# Substitutions in an antibody Fv against a Burkholderia DUF1566 protein

The target was a DUF1566 domain-containing protein from Burkholderia, possibly a single domain of it.

Target sequence: MEATKNAIELPELNEGEHYAGILIGKDGAPSHHVILLAGDAEDLTWKAAKEWAASIGGDLPSRREQSLLFANLGEQFKRDWYWSAEQHSSNSGWAWYQLFHYGGQDCYGQFYEFRARAVRRLIIQ

Starting Fv, numbered sequentially along each chain: VH: EVKLVESGGGLVKPGGSLKLSCTASGITLSNRWFSWVRQIPEKRLEWVASILGDGSTYYPDSVKGRFTISRDNVRNILYLQMSSLRSEDTALYYCARANRYEYWGQGTLVTVSS VL: DIVMTQAAFSNPVTLGTSASISCRSTKSLLYLTPNPPLYWYLQKPGQSPQLLIYQGSNLYSGVPDRFSSSGSGTDFTLRISRVEAEDVGVYYCAQGLDPQMTFGGGTKLEIK

This is the structural model for those sequences.
Amino acid sequence: MEATKNAIELPELNEGEHYAGILIGKDGAPSHHVILLAGDAEDLTWKAAKEWAASIGGDLPSRREQSLLFANLGEQFKRDWYWSAEQHSSNSGWAWYQLFHYGGQDCYGQFYEFRARAVRRLIIQ
Amino acid sequence: EVKLVESGGGLVKPGGSLKLSCTASGITLSNRWFSWVRQIPEKRLEWVASILGDGSTYYPDSVKGRFTISRDNVRNILYLQMSSLRSEDTALYYCARANRYEYWGQGTLVTVSS
Amino acid sequence: DIVMTQAAFSNPVTLGTSASISCRSTKSLLYLTPNPPLYWYLQKPGQSPQLLIYQGSNLYSGVPDRFSSSGSGTDFTLRISRVEAEDVGVYYCAQGLDPQMTFGGGTKLEIK
């Protein structure tokens, strides 16, 4: 039987991945699926966290993606600080993180060592 | 379980040198921020050296040029090389996991006295 | 350097009542972040310092929720509700604005 055209077709997930949902595109950017990758690294500087995420085939999440992750997959995170992909716009020594205890976002010195998790993205055309 | 154990303290004359060691277990030193902090008995805590995850090092003016922090990532040992020691360097020296200073050793006593 | 200032002694407290310990920095620890790089430690007699509160008001794992921290810019307060005998010791604040951390002089908590 055919699926209804209103059904959301979920992307295929690898072992240990979780589906976080769709981030709606803004300012001409496409919408995309957000998939949380397996793995939870600890004690990484911001630079090391970016490199770690790339090494497992993903990226650090954006702040918007972290909000989605908190809303839909909060239980997949420690109650701790997790780096985002975003550098502070005017202080290049700072980067954004999210505390998964309550979903708050802030920035800190990139030399601090926080946790990281990675996402992969599938564009919706 | 994280455990930090300092050693190498002792009695040394002013102008002398001493090398402290901190053996870590349950946590690796590589790519992590660790520090040395000293305490004169019943007095304040004083930070004296840090090595960050990227290997960069930091010191207060009171010890800069006299103290050197380093690590052996294979043996998982943190070092503090102290030279040109002064009586005011007499203290209990702690090794600490610096990011939040959540792990501390028991300290090793350094006494600088003629 | 950023100087952290504490009184050497708290006002003596009765077991089961609340205590407050103040800390002041010479430079504001509030930037664009609600989690200032401010830390609180307890050192019990003969022991190493123990982390209580990190990066503002975050309670370290295993620390009772009767400990809390509040403050603005340069003025910070550790509060202990329902003080217990095990809380006796010296409390240190510290700042970690950059890798050059500094500690306060410590405040001894006294029980009546």

Every structure and outcome here was predicted by computation, and nothing was measured in a lab.

## Round 1: VL Y to Q at position 54, G to S at position 96

Predicted affinity fell sharply from the starting design, which remained the incumbent. Framework VL Q54 reached target W81, and VL S96 in CDR-L3 added a hydrogen bond to target Y112. However, VH W33, VH N99 and VL N35 lost packing, which may have outweighed those additions.

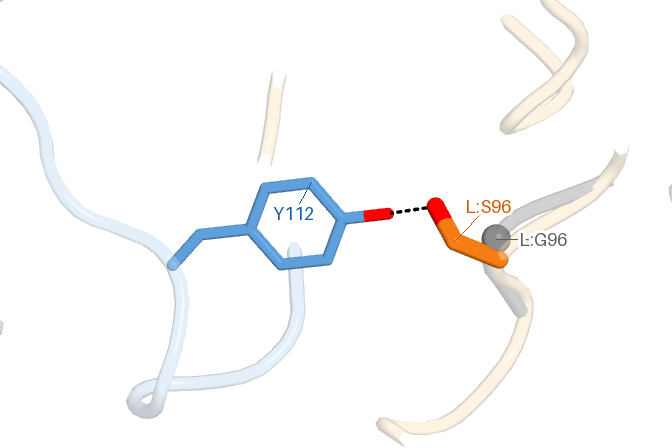
VL G to S at position 96 beside target Y112, with old side chains gray, new ones orange and target residues blue. Dashes in these pictures mark polar contacts in a single prediction; the text goes by what most predictions agree on, which may be fewer bonds.

## Round 2: VL P to I at position 34, Y to W at position 39

This pair brought a predicted gain and became the incumbent. In CDR-L1, VL P34 had rested against target D106, whereas VL I34 made a backbone hydrogen bond to it, plausibly using the amide hydrogen that proline lacks. VL W39 traded tyrosine's hydrogen bond to target Y112 for packing by a broader ring. Either change could have been responsible.

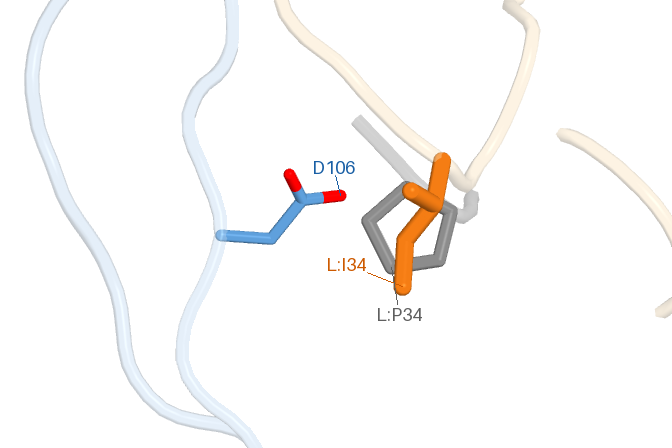
VL P to I at position 34 beside target D106.

## Round 3: VH N to S at position 99; VL L to S at position 32, N to K at position 35

The result was a large predicted loss, and the incumbent stayed. No reliable complex emerged to explain it. Previously, VH N99 in CDR-H3 had hydrogen-bonded to target E113's backbone, VL L32 had touched target H88, and VL N35 had bonded to target Y97, D106 and Y108.

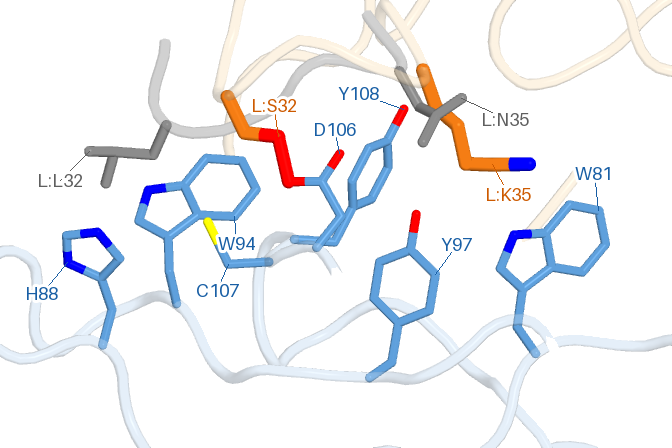
VL N to K at position 35 and L to S at position 32, near target H88, Y97, D106 and Y108.

## Round 4: VL L to F at position 32, T to R at position 33, D to E at position 98

Predicted affinity rose, and all three substitutions were carried forward. Where leucine had met target H88, VL F32 lay against target W94, C107 and Y108, an aromatic patch suited to its ring. VL R33 replaced threonine's hydrogen bond to acidic target D106 with a salt bridge and a backbone bond. VL E98, like its predecessor, only grazed target F111, so the CDR-L1 changes seemed the likelier contributors.

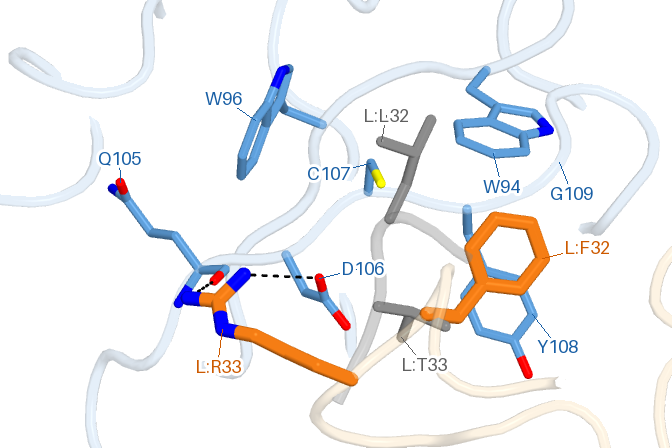
VL L to F at position 32 and T to R at position 33 near target W94, D106, C107 and Y108, with the old binder overlaid on the new pose.

## Round 5: VH L to I at position 52, G to N at position 53, R to M at position 97

These substitutions were expected to reduce affinity greatly and were dropped. In CDR-H2, VH I52 gained packing on target F111, and VH N53 reached target T45 and E113. Neutral VH M97, however, lost arginine's salt bridges to target D43 and E113, probably the greater cost.

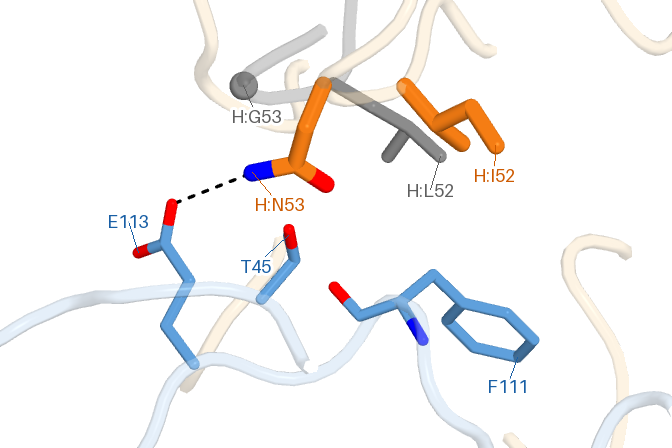
VH G to N at position 53 and L to I at position 52, near target T45, F111 and E113.

## Round 6: VH R to G at position 32; VL F to W at position 32

A large predicted loss left the incumbent in place. Glycine removed CDR-H1's salt bridge to target D43. VL W32 met target W96 instead of the patch phenylalanine had covered, perhaps because it was too bulky.

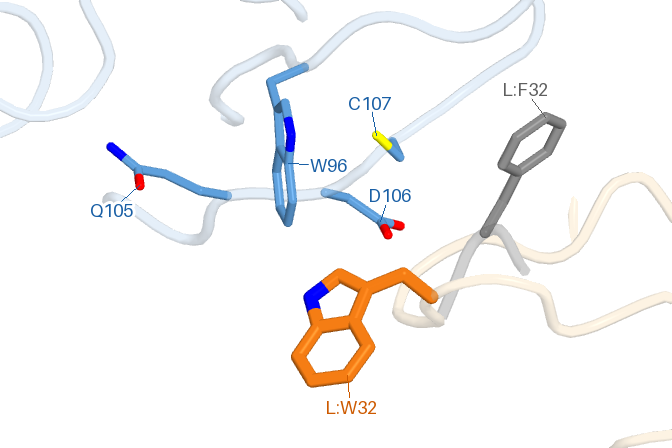
VL F to W at position 32 near target W96 and C107, with the old binder overlaid on the new pose.

## Round 7: VL Y to F at position 31, P to Y at position 37, G to A at position 96

Predicted affinity fell steeply, and the incumbent was kept. VL Y31 had packed against target W94, VL P37 had skimmed target Y108 and Y112, and VL G96's backbone had bonded to the latter. Without a dependable pose, the cause stayed unclear.

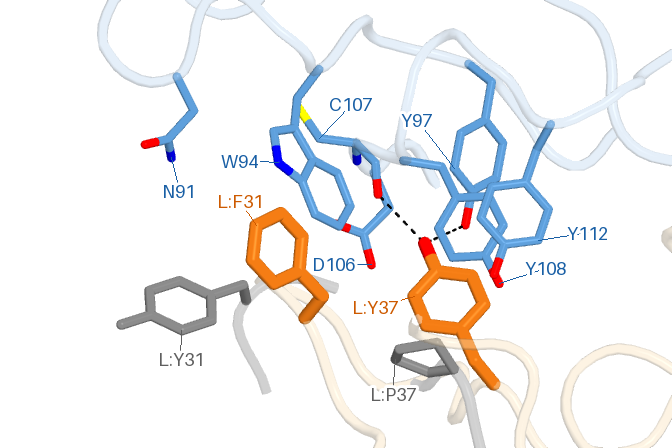
VL Y to F at position 31 and P to Y at position 37, near target W94, Y108 and Y112.

## Round 8: VH R to L at position 32, N to F at position 99; VL N to Y at position 58

The trio was set aside after a large predicted loss. VH L32 touched target D43 without a salt bridge, and VH F99 exchanged the bond to target E113 for packing on target Y112. New CDR-L2 packing by VL Y58 on target W81, L99 and Y102 apparently could not compensate.

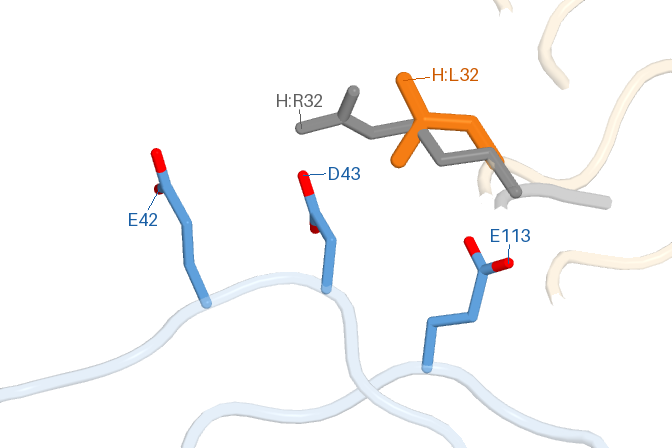
VH R to L at position 32 near target E42, D43 and E113.

## Round 9: VH L to I at position 52, N to H at position 99

Predicted affinity fell, so neither was retained. VH H99 preserved asparagine's hydrogen bond and packing at target E113, while VH I52 sat closer against target F111. The contacts did not explain the decline.

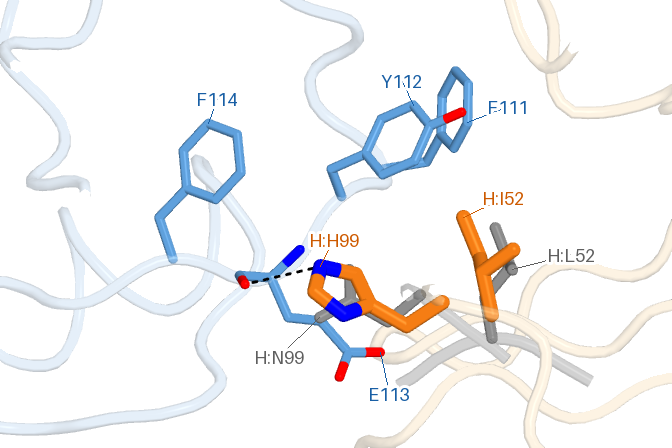
VH N to H at position 99 and L to I at position 52, near target F111 and E113.

## Round 10: VL F to Y at position 32, G to Y at position 96, P to F at position 99

The incumbent survived, as this set was expected to reduce affinity markedly. VL Y96 added packing on target Y112, and VL F99 still met target F111. Yet VL Y32 merely brushed target C107 and its neighbours lost contacts, suggesting that CDR-L1 had shifted.

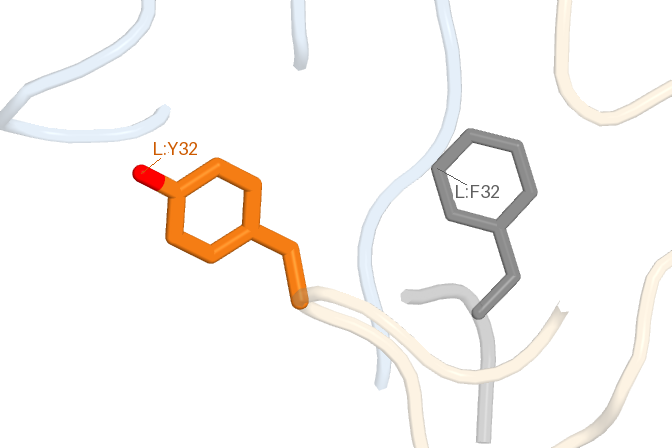
VL F to Y at position 32, with the old binder overlaid on the new pose and no target residue close enough to draw.

## Round 11: VH R to I at position 32; VL R to K at position 33

Predicted affinity fell far below the incumbent's, and both were discarded. Salt bridges to target D43 and D106 disappeared, although lysine kept the positive charge and the backbone bond. VH R100 also lost its bridge to target D80, so weaker charge pairing was a plausible cause.

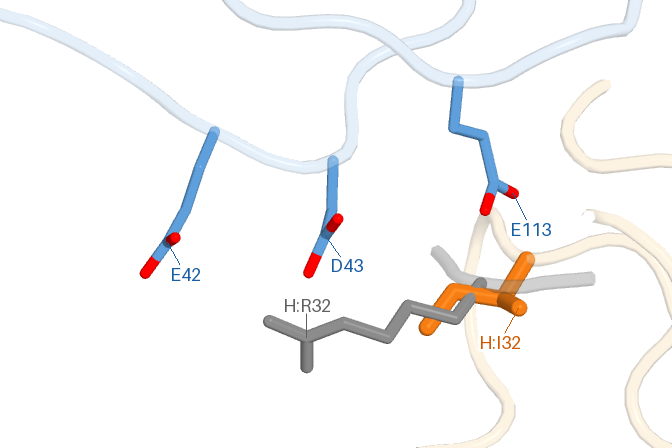
VH R to I at position 32 near target E42, D43 and E113.

## Round 12: VH N to S at position 99; VL I to T at position 34, P to N at position 99

A heavy predicted loss ruled this variant out, and its pose was too uncertain to interpret. Polar side chains replaced VL I34, which had covered target L99 and G104 through D106, and VL P99, which had met target F111. Serine may also have been too short to reach target E113.

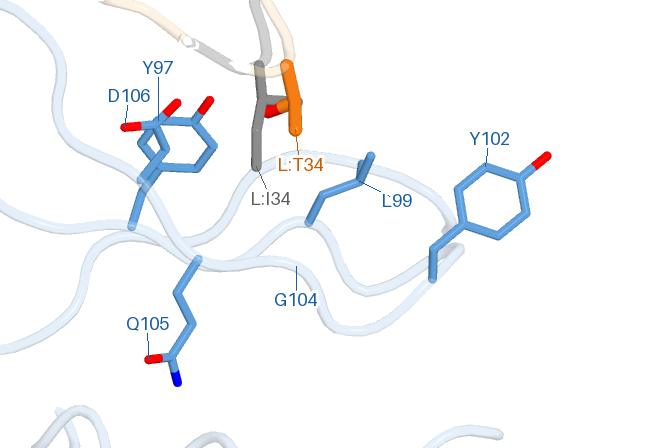
VL I to T at position 34 near target L99, G104, Q105 and D106.

## Round 13: VH R to L at position 100; VL Y to F at position 54, P to G at position 99

These changes were expected to reduce affinity severely and were not kept. No trustworthy pose formed. Leucine could not replace VH R100's salt bridge to target D80, and glycine offered no side chain for target F111. VL Y54, which had packed on target W81, lost only its hydroxyl.

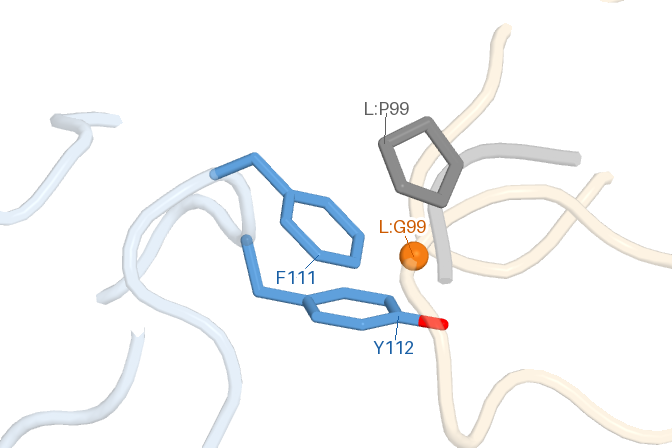
VL P to G at position 99 near target F111 and Y112, with the variant overlaid on the earlier pose.

## Round 14: VH R to F at position 32; VL Y to G at position 31

The incumbent held after a large predicted loss. VH F32 packed against target D43 and E113 but could not pair with their charges, while VL G31 gave up the ring contact with target W94. Both probably mattered.

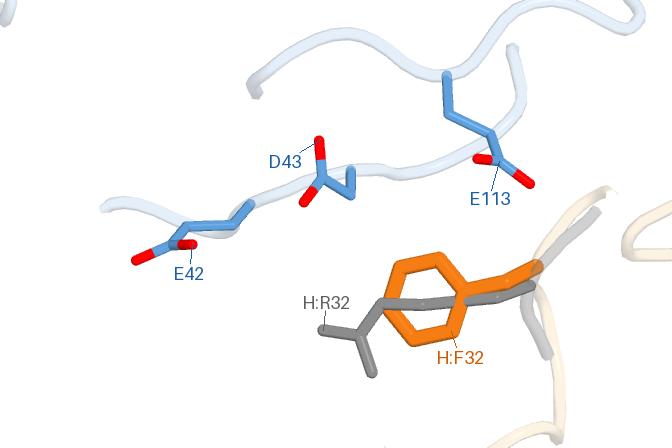
VH R to F at position 32 near target E42, D43 and E113.

## Round 15: VH L to D at position 52, N to I at position 99; VL W to Y at position 39

Predicted affinity fell sharply, leaving the incumbent unchanged. The complex could not be placed reliably. Possible costs included a charge beside target F111, no side-chain donor for target E113's backbone, and a smaller ring against target Y112.

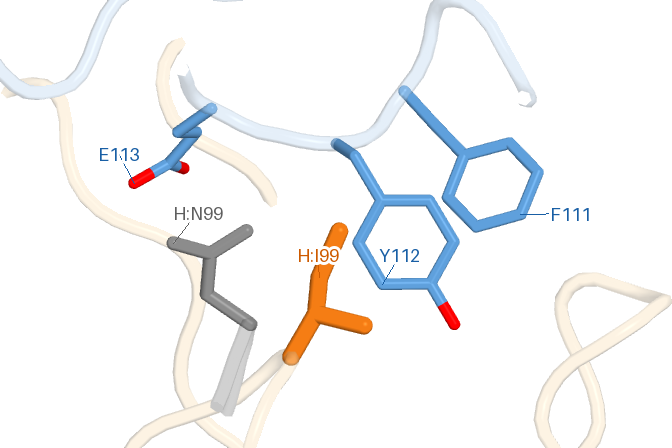
VH N to I at position 99 near target F111, Y112 and E113, with the variant overlaid on the earlier pose.

## Round 16: VH L to V at position 52; VL Y to V at position 54

The pair produced a large predicted loss and was dropped. VH V52 packed on target F111, and VL V54 still touched target W81. Farther away, VL F32, R33 and I34 each lost a contact, possibly reflecting a less favorable fit of CDR-L1.

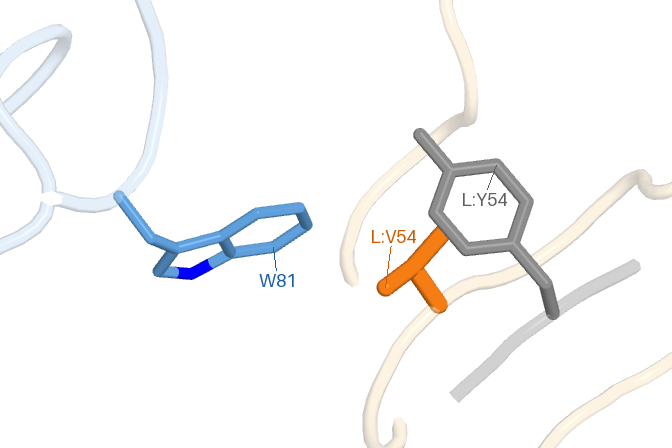
VL Y to V at position 54 beside target W81.

## The final design and what the target wants

The round 4 design was the best overall, with a confidently modelled interface and a large predicted gain over the start.

Final sequences: VH: EVKLVESGGGLVKPGGSLKLSCTASGITLSNRWFSWVRQIPEKRLEWVASILGDGSTYYPDSVKGRFTISRDNVRNILYLQMSSLRSEDTALYYCARANRYEYWGQGTLVTVSS VL: DIVMTQAAFSNPVTLGTSASISCRSTKSLLYFRINPPLWWYLQKPGQSPQLLIYQGSNLYSGVPDRFSSSGSGTDFTLRISRVEAEDVGVYYCAQGLEPQMTFGGGTKLEIK

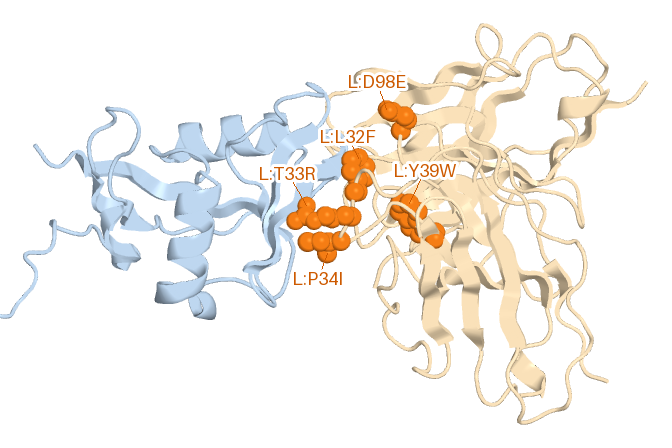
The final complex, with the target pale blue, the binder pale orange and side chains differing from the start as orange spheres.

The predictions favored arginines facing the target's acidic residues: VH R32 at D43, VH R97 at D43 and E113, VH R100 at D80, and VL R33 at D106. They favored rings against its aromatic surface: VL Y31 and F32 at W94, VL Y54 at W81, and VH W33 and VL W39 at Y112. Hydrophobic VL I34 and P99 supplied further packing, while VH N99, VL N35, VL Q55 and the backbone of VL G96 supplied hydrogen bonds.

The predictions disfavored removing those arginines, enlarging VL F32 or G96, replacing VH N99, and trading polar contacts for extra packing. Because every round combined substitutions, these preferences remained inferences, with no single position tested alone.